The target is an O-methyltransferase domain-containing protein from Fusarium oxysporum.

Target sequence: MAGYAKARPQWTEVYPYKERLGEDTDASAPWLVDVGGGLGHELLGLALENVPGRLVLQDLSAVIEEAKSSGNLPKIIEAIPHDFFTPQPAECKGAKTYFMRLILRDWPDAECATILSHLRDAMAKDYSRLLINETILRDVGAPWQLTSLDWTMMGMLVNRERAESQWRQILNDAGLKIIKIYYKGIKSVIEATLA

Starting minibinder sequence: MIERLGLTPAERREFLELRAGLRKIVVPDDDPEDMAIVEEAVVEYFAERQRRGLRERGPLRSTLSELRSRFRRLRRRRRRR

A model of the two together, with the target as the first chain:
């Protein structure tokens, strides 16, 4: 039937976005910003729905050019070049939603802290949500695994997935707090807000 | 494997950037087999760059284009088993 690696649920099947993100939206800012969103595949599903506002795709200029050249990016999706190691651009401040799928797994904790700090600075208190779509490991003591990762984290390893307690720590350190983690199979969505 | 490359700190940062950039283009669904190929492509690129004595970063667009070609070739090779 479906291929194992290609059957992962779309994040909207895990997170009830209509209920959580659908009310009291501010049209002067994006409804959802897909940070590091690559070619925009996650936004394509949203573009087929009645969403409350503007959709923004952010990635490096080379990736944004590739996304635009494909001819498959609907006009409702604004494609904006952005390096997430730099502050969010003014037009993306105060978004209802900042979404990151499979971004923070690529980076060590220090780099994640930088990325998260810029999102924190862009979020509006009592309004903005940060959604992180990643696989979350069980909290089974694995300090030795983390130690091994430290000396090999220079990019030679396969994916480094974090346990729930590790996610709580890096988000708390960035001034964010987890509202809820939505689990479904091996895929999870962390919903966080300003602490 | 990356340790064998002897990357400088700047090159290690560049490795992470290129791996992340390539993944976003060729592996949107986080397939572990394809992720391994992404890593192999980036390693191969740096090994070749070192063999040629080239230390400077190329433009991101052309580098990602080269990495995609390496990814496709390596992926085809694995399918030939």

Nothing here is measured in a lab: the structures and the effect of each mutation are computed predictions.

What happens with isoleucine in place of the binder's Arg23? In the starting design, our first reference, this helix 1 arginine forms a salt bridge with the target's Asp106, rests against its Leu102 and hydrogen-bonds to that leucine's backbone. The modelled interface deteriorates sharply, and the mutation is dropped. The variant cannot be placed on the target with confidence, probably because a short hydrocarbon side chain supplies neither the charge nor the hydrogen bond.

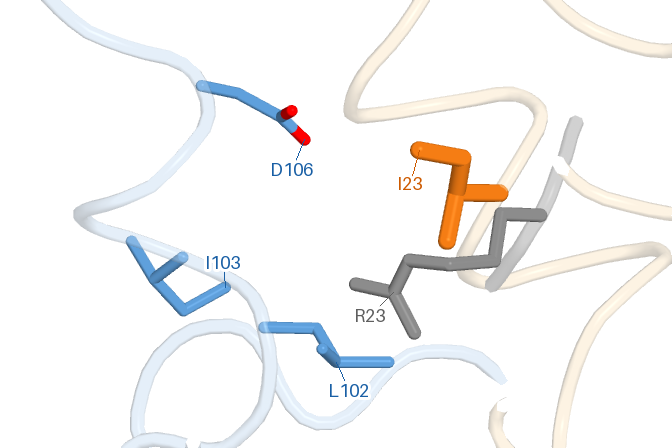
Isoleucine (orange) in place of Arg23 (gray), with the target's Leu102, Ile103 and Asp106 in blue. These views use one predicted model apiece and draw its polar contacts as dashes; the text counts only contacts that most of the models share.

How does the binder fare with lysine in place of Arg68, a helix 3 residue that pairs with the target's Glu66? The mutation is expected to help, and this design becomes the reference. Lysine makes the same salt bridge with a smaller charged tip, so the contacts alone do not explain the gain.

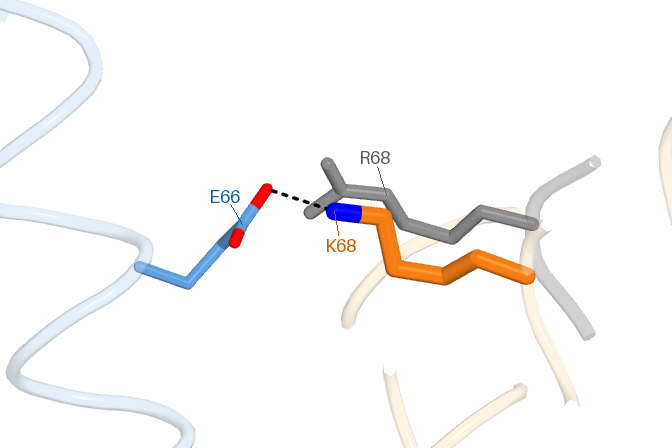
Lysine in place of Arg68, with the target's Glu66.

What does glutamine do in place of Arg19? In the reference, this helix 1 arginine donates a hydrogen bond to the backbone of the target's Asp106. The change is predicted to diminish binding, so arginine stays. Glutamine finds no lasting partner, perhaps because it is shorter, and a new salt bridge between binder Asp30 and target Lys187 apparently does not compensate.

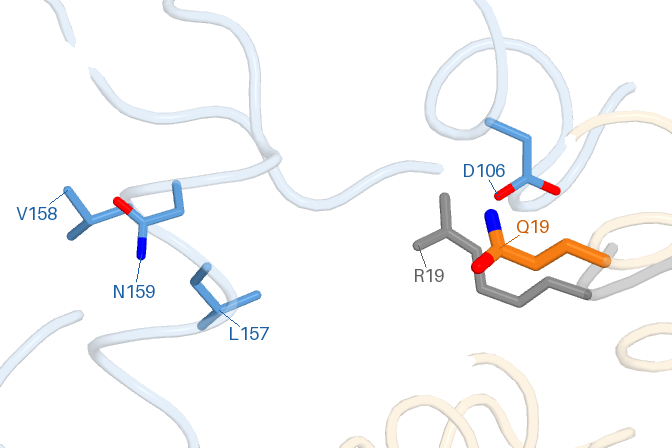
Glutamine in place of Arg19, with the target's Asp106, Leu157, Val158 and Asn159.

What follows from arginine in place of Lys24? This helix 1 lysine lies against the target's Gly36, Gly38 and Asp59, forming a salt bridge with the aspartate. The modelled interface improves greatly, and Arg24 joins Lys68 in the reference. Arginine keeps the Gly36 and Asp59 contacts, including the bridge, but leaves Gly38. The binder also shifts, bringing its Ala20 against the target's Trp107. The longer side chain and broad guanidinium group may hold the aspartate while letting the helix settle more favorably.

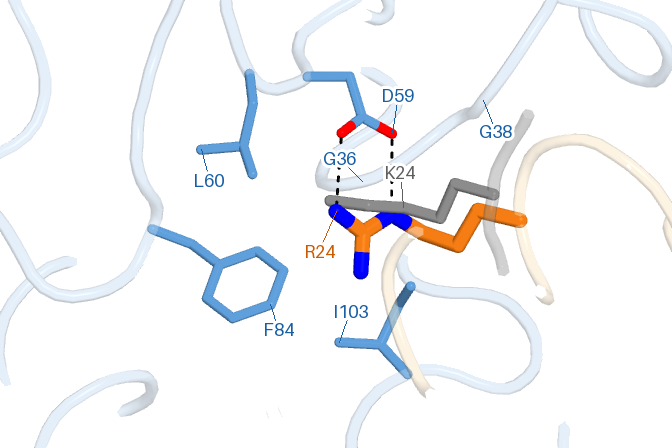
Arginine in place of Lys24, with target residues including Gly36, Gly38 and Asp59.

What is the effect of alanine in place of Arg61, which forms a salt bridge from helix 3 to the target's Glu65? Predicted binding is about the same, and the reference stands. Alanine loses the bridge and only grazes the target's Ala62, suggesting that this charge pair contributes little.

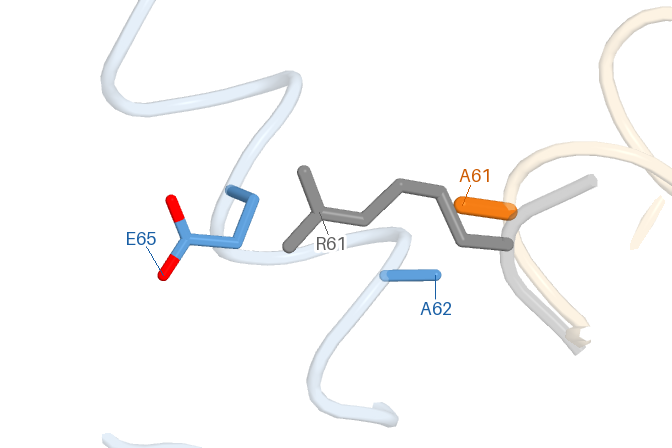
Alanine in place of Arg61, with the target's Ala62 and Glu65.

How about serine in place of Thr63, a helix 3 residue with no consistent target contact? The modelled interface is about as good as before, and the mutation is not kept. Serine also stays clear of the target, which may explain the tolerance, although binder Ala20 loses its contact with target Trp107.

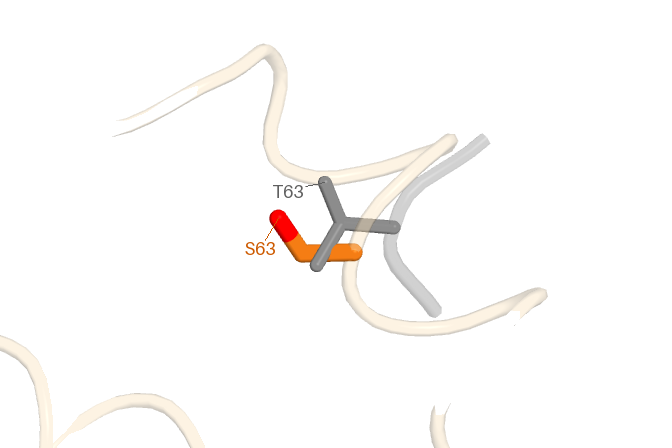
Serine in place of Thr63, with no target residue near enough to draw.

What happens with aspartate in place of Glu17, which leans from helix 1 onto the target's Trp107? The mutation is expected to hurt and is set aside. Aspartate merely brushes the target's Phe85 and Trp107, while binder Ile25 loses touch with target Leu39. Since the charge is unchanged, the likely cost is the missing methylene group, which helps glutamate reach along the indole ring.

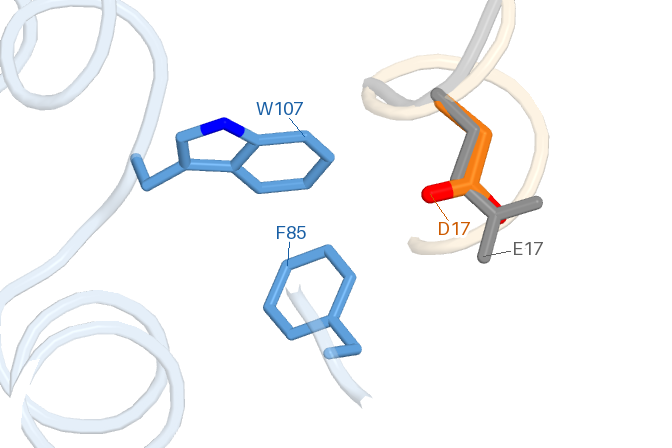
Aspartate in place of Glu17, with the target's Phe85 and Trp107.

How does phenylalanine fare in place of Leu16? This helix 1 leucine nestles against the target's Trp107 and Met156. The modelled interface deteriorates, so leucine remains. Phenylalanine still meets Trp107 but loses Met156, suggesting that a flat ring fits this hydrophobic patch less well than a branched aliphatic side chain.

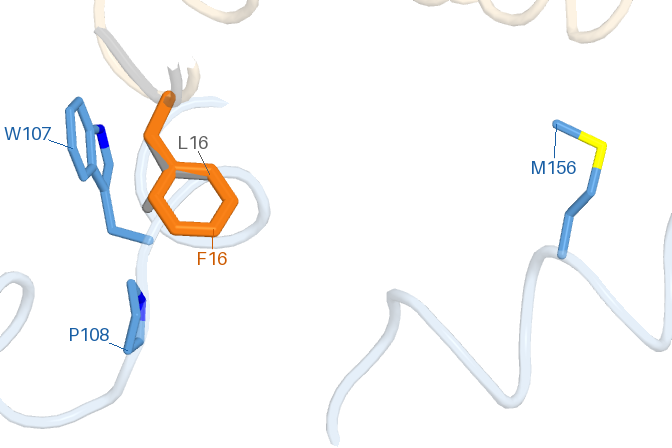
Phenylalanine in place of Leu16, with the target's Trp107, Pro108 and Met156.

What does aspartate do in place of Glu3, which sits in the binder's opening loop without a regular target partner? It is expected neither to help nor to hurt, and Glu3 stays. Aspartate keeps the charge and likewise has no partner. Binder Ala20 again parts from target Trp107, so that contact seems dispensable.

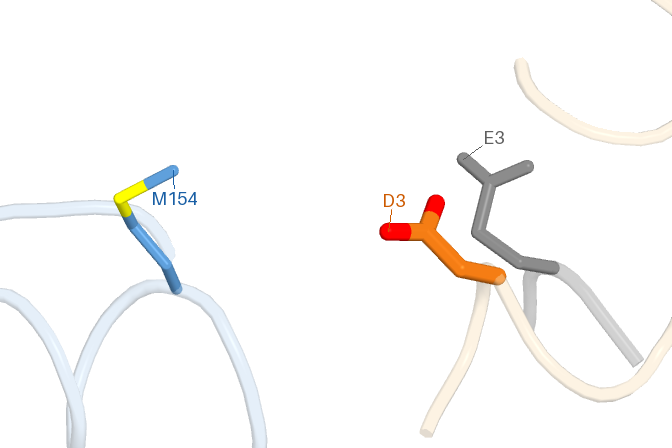
Aspartate in place of Glu3, with the target's Met154.

What comes of tryptophan in place of Glu17, the helix 1 neighbor of the target's Trp107? The mutation is predicted to diminish binding and is discarded. The new ring touches the target's Leu60, Phe85 and Trp107, yet binder Ile25 loses target Leu39, just as it does with aspartate at position 17. Both a shorter and a bulkier side chain may disturb how helix 1 sits, whatever contacts they add locally.

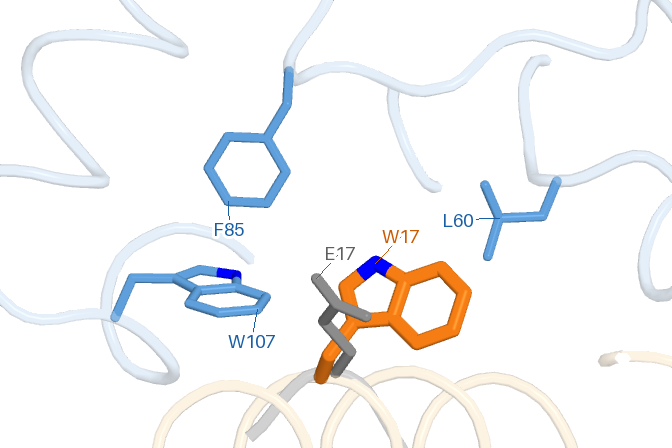
Tryptophan in place of Glu17, with the target's Leu60, Phe85 and Trp107.

How does the design respond to lysine in place of Arg61, the helix 3 partner of the target's Glu65? Predicted binding hardly changes, and the reference keeps arginine. Lysine preserves the salt bridge, but alanine fares similarly without it, so this position appears permissive.

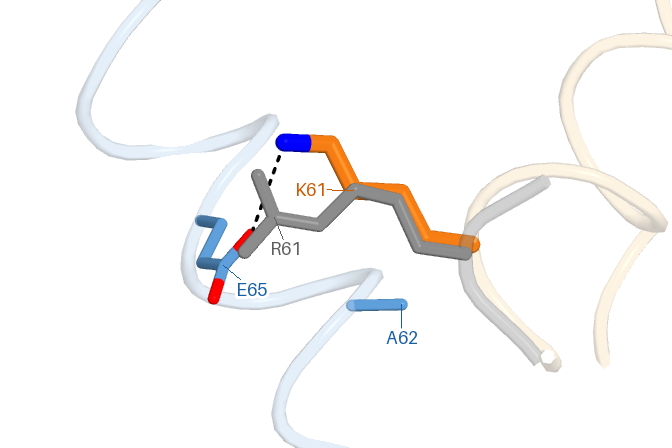
Lysine in place of Arg61, with the target's Ala62 and Glu65.

What is the effect of asparagine in place of Arg24? The arginine reaches from helix 1 to the target's Gly36 and pairs with its Asp59. The mutation is expected to hurt badly, and arginine stays. Asparagine hydrogen-bonds to Asp59 and the Gly36 backbone and touches target Gly38, while binder Glu39 gains a salt bridge to target Arg160. These additions apparently cannot replace a long, positively charged side chain at Asp59.

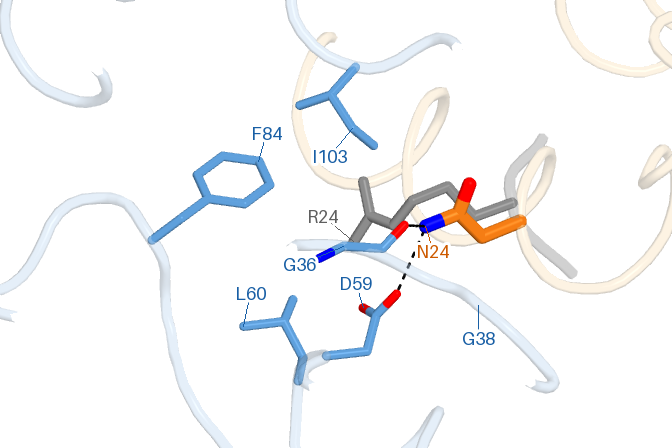
Asparagine in place of Arg24, with target residues including Gly36, Gly38 and Asp59.

What happens with tyrosine in place of Lys68? This helix 3 lysine lies along the target's Glu66 and forms a salt bridge with it. The modelled interface deteriorates severely, so lysine is retained. Tyrosine has no stable hold on the target, although binder Arg24 now touches target Ile103 and binder Asp30 rests on target Lys187. Both arginine and lysine pair with Glu66, making the lost positive charge the probable cause.

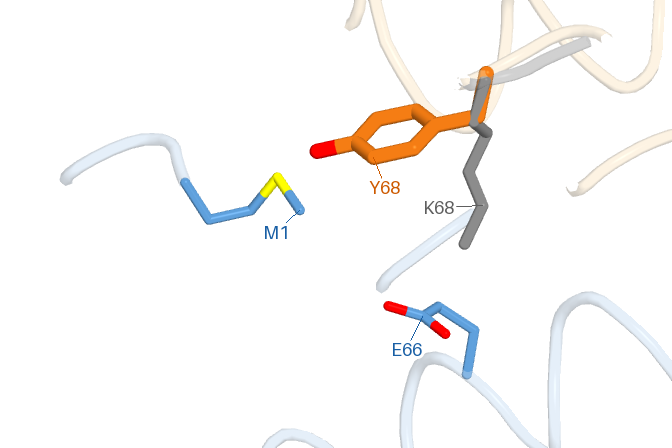
Tyrosine in place of Lys68, with the target's Met1 and Glu66.

How about tyrosine in place of Leu16, where helix 1 meets the target's Trp107 and Met156? The mutation is predicted to diminish binding and is not carried forward. Tyrosine contacts the target's Trp107 and Pro108 but, like phenylalanine, gives up Met156. The shared loss supports the idea that leucine's shape suits this spot better than an aromatic ring.

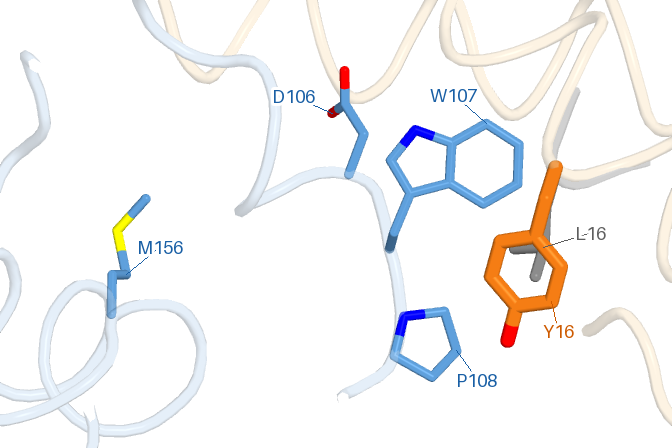
Tyrosine in place of Leu16, with the target's Asp106, Trp107, Pro108 and Met156.

What does valine do in place of Ile2, a binder loop residue that just skims the target's Met154? The modelled interface neither improves nor deteriorates appreciably, and the reference is unchanged. The smaller valine makes no persistent contact, but there is probably little to lose here.

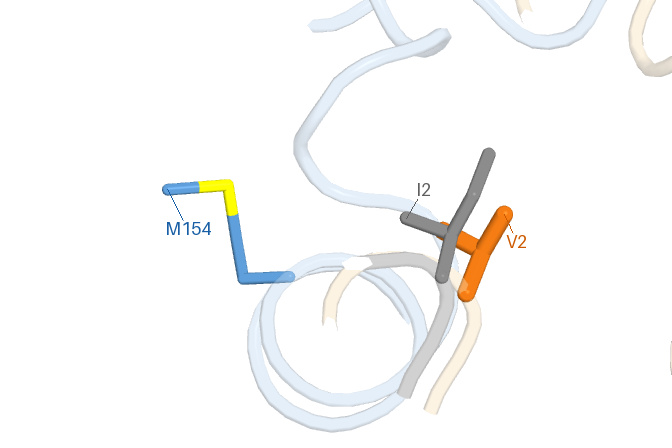
Valine in place of Ile2, with the target's Met154.

What follows from tyrosine in place of Ile25, a helix 1 residue tucked against the target's Leu39 and Val63? The mutation is expected to hurt greatly, and isoleucine stays. Tyrosine keeps both neighbors and adds a hydrogen bond to target Glu66, but the binder moves. Its Pro28 leaves target His41, its Pro32 meets target Met156, and its Arg19 hydrogen-bonds to the backbone of target Asp106. The larger ring may force a less favorable overall fit.

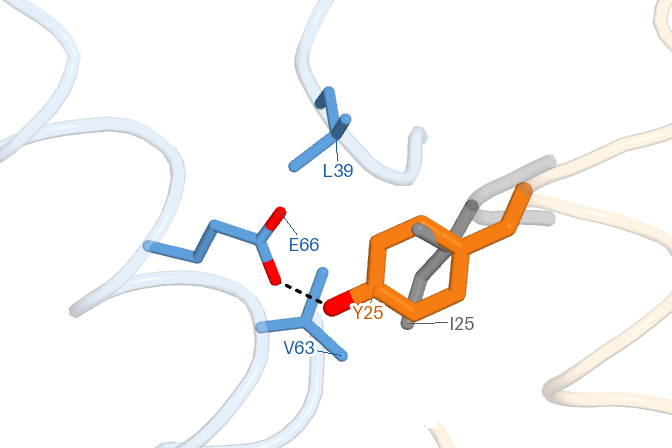
Tyrosine in place of Ile25, with the target's Leu39, Val63 and Glu66.

How does tyrosine fare in place of Arg24, the helix 1 residue that touches the target's Gly36 and bridges to its Asp59? It is predicted to diminish binding drastically and is rejected. No reliable placement of the binder emerges, so its contacts are unknown. As with asparagine, losing the charge is a likely cause, and the rigid ring may also fit poorly.

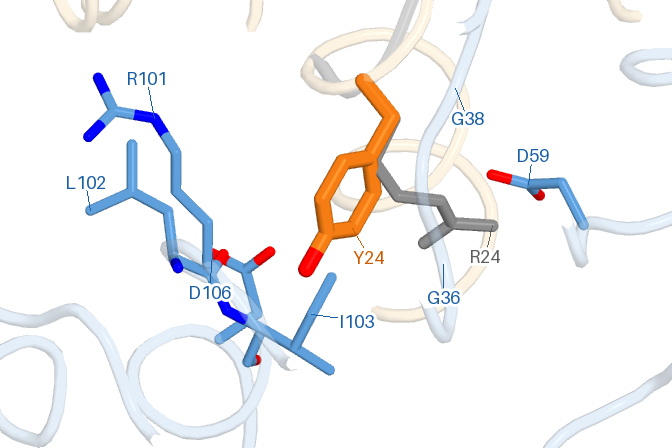
Tyrosine in place of Arg24, laid onto the reference pose, with target residues including Gly36, Gly38 and Asp59.

The best design overall carries arginine in place of Lys24 and lysine in place of Arg68. Its modelled interface improves greatly on the starting one and is predicted with confidence.

Final sequence: MIERLGLTPAERREFLELRAGLRRIVVPDDDPEDMAIVEEAVVEYFAERQRRGLRERGPLRSTLSELKSRFRRLRRRRRRR

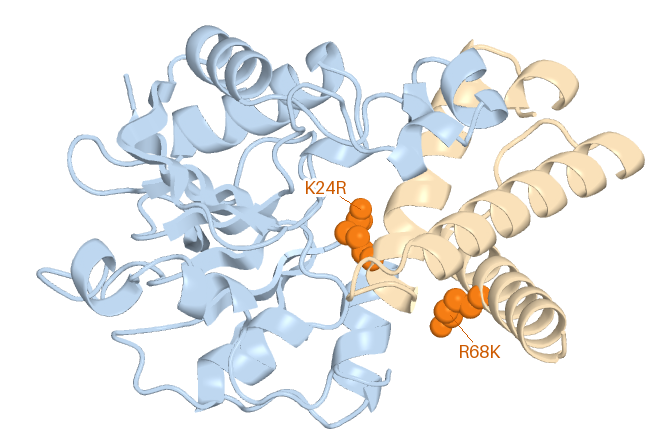
The final complex, with the target pale blue, the binder pale orange and the changed side chains, Arg24 and Lys68, as orange spheres.

The predictions favor a binder that offers positive charges to the target's Asp106, Asp59 and Glu66, through Arg23, Arg24 and Lys68 respectively. Every neutral replacement tried at these positions is expected to hurt greatly. The kind of charged group matters too, with arginine preferred at 24 and lysine at 68. Arginine is also favored over glutamine at binder position 19, although it makes no steady contact in the final model.

Around these charges, the predictions favor side chains of moderate size: Leu16 against the target's Trp107 and Met156, Glu17 along its Trp107, and Ile25 against its Leu39 and Val63. The binder's Ala20, Pro28, Asp30, Glu39 and Leu60 also touch the target, but their preferences are untested, while binder positions 2, 3, 61 and 63 tolerate the mutations tried. The changes to avoid, by these predictions, are aromatic rings at binder positions 16, 17 and 25, a shorter acid at 17, and loss of the positive charge at 23, 24 or 68.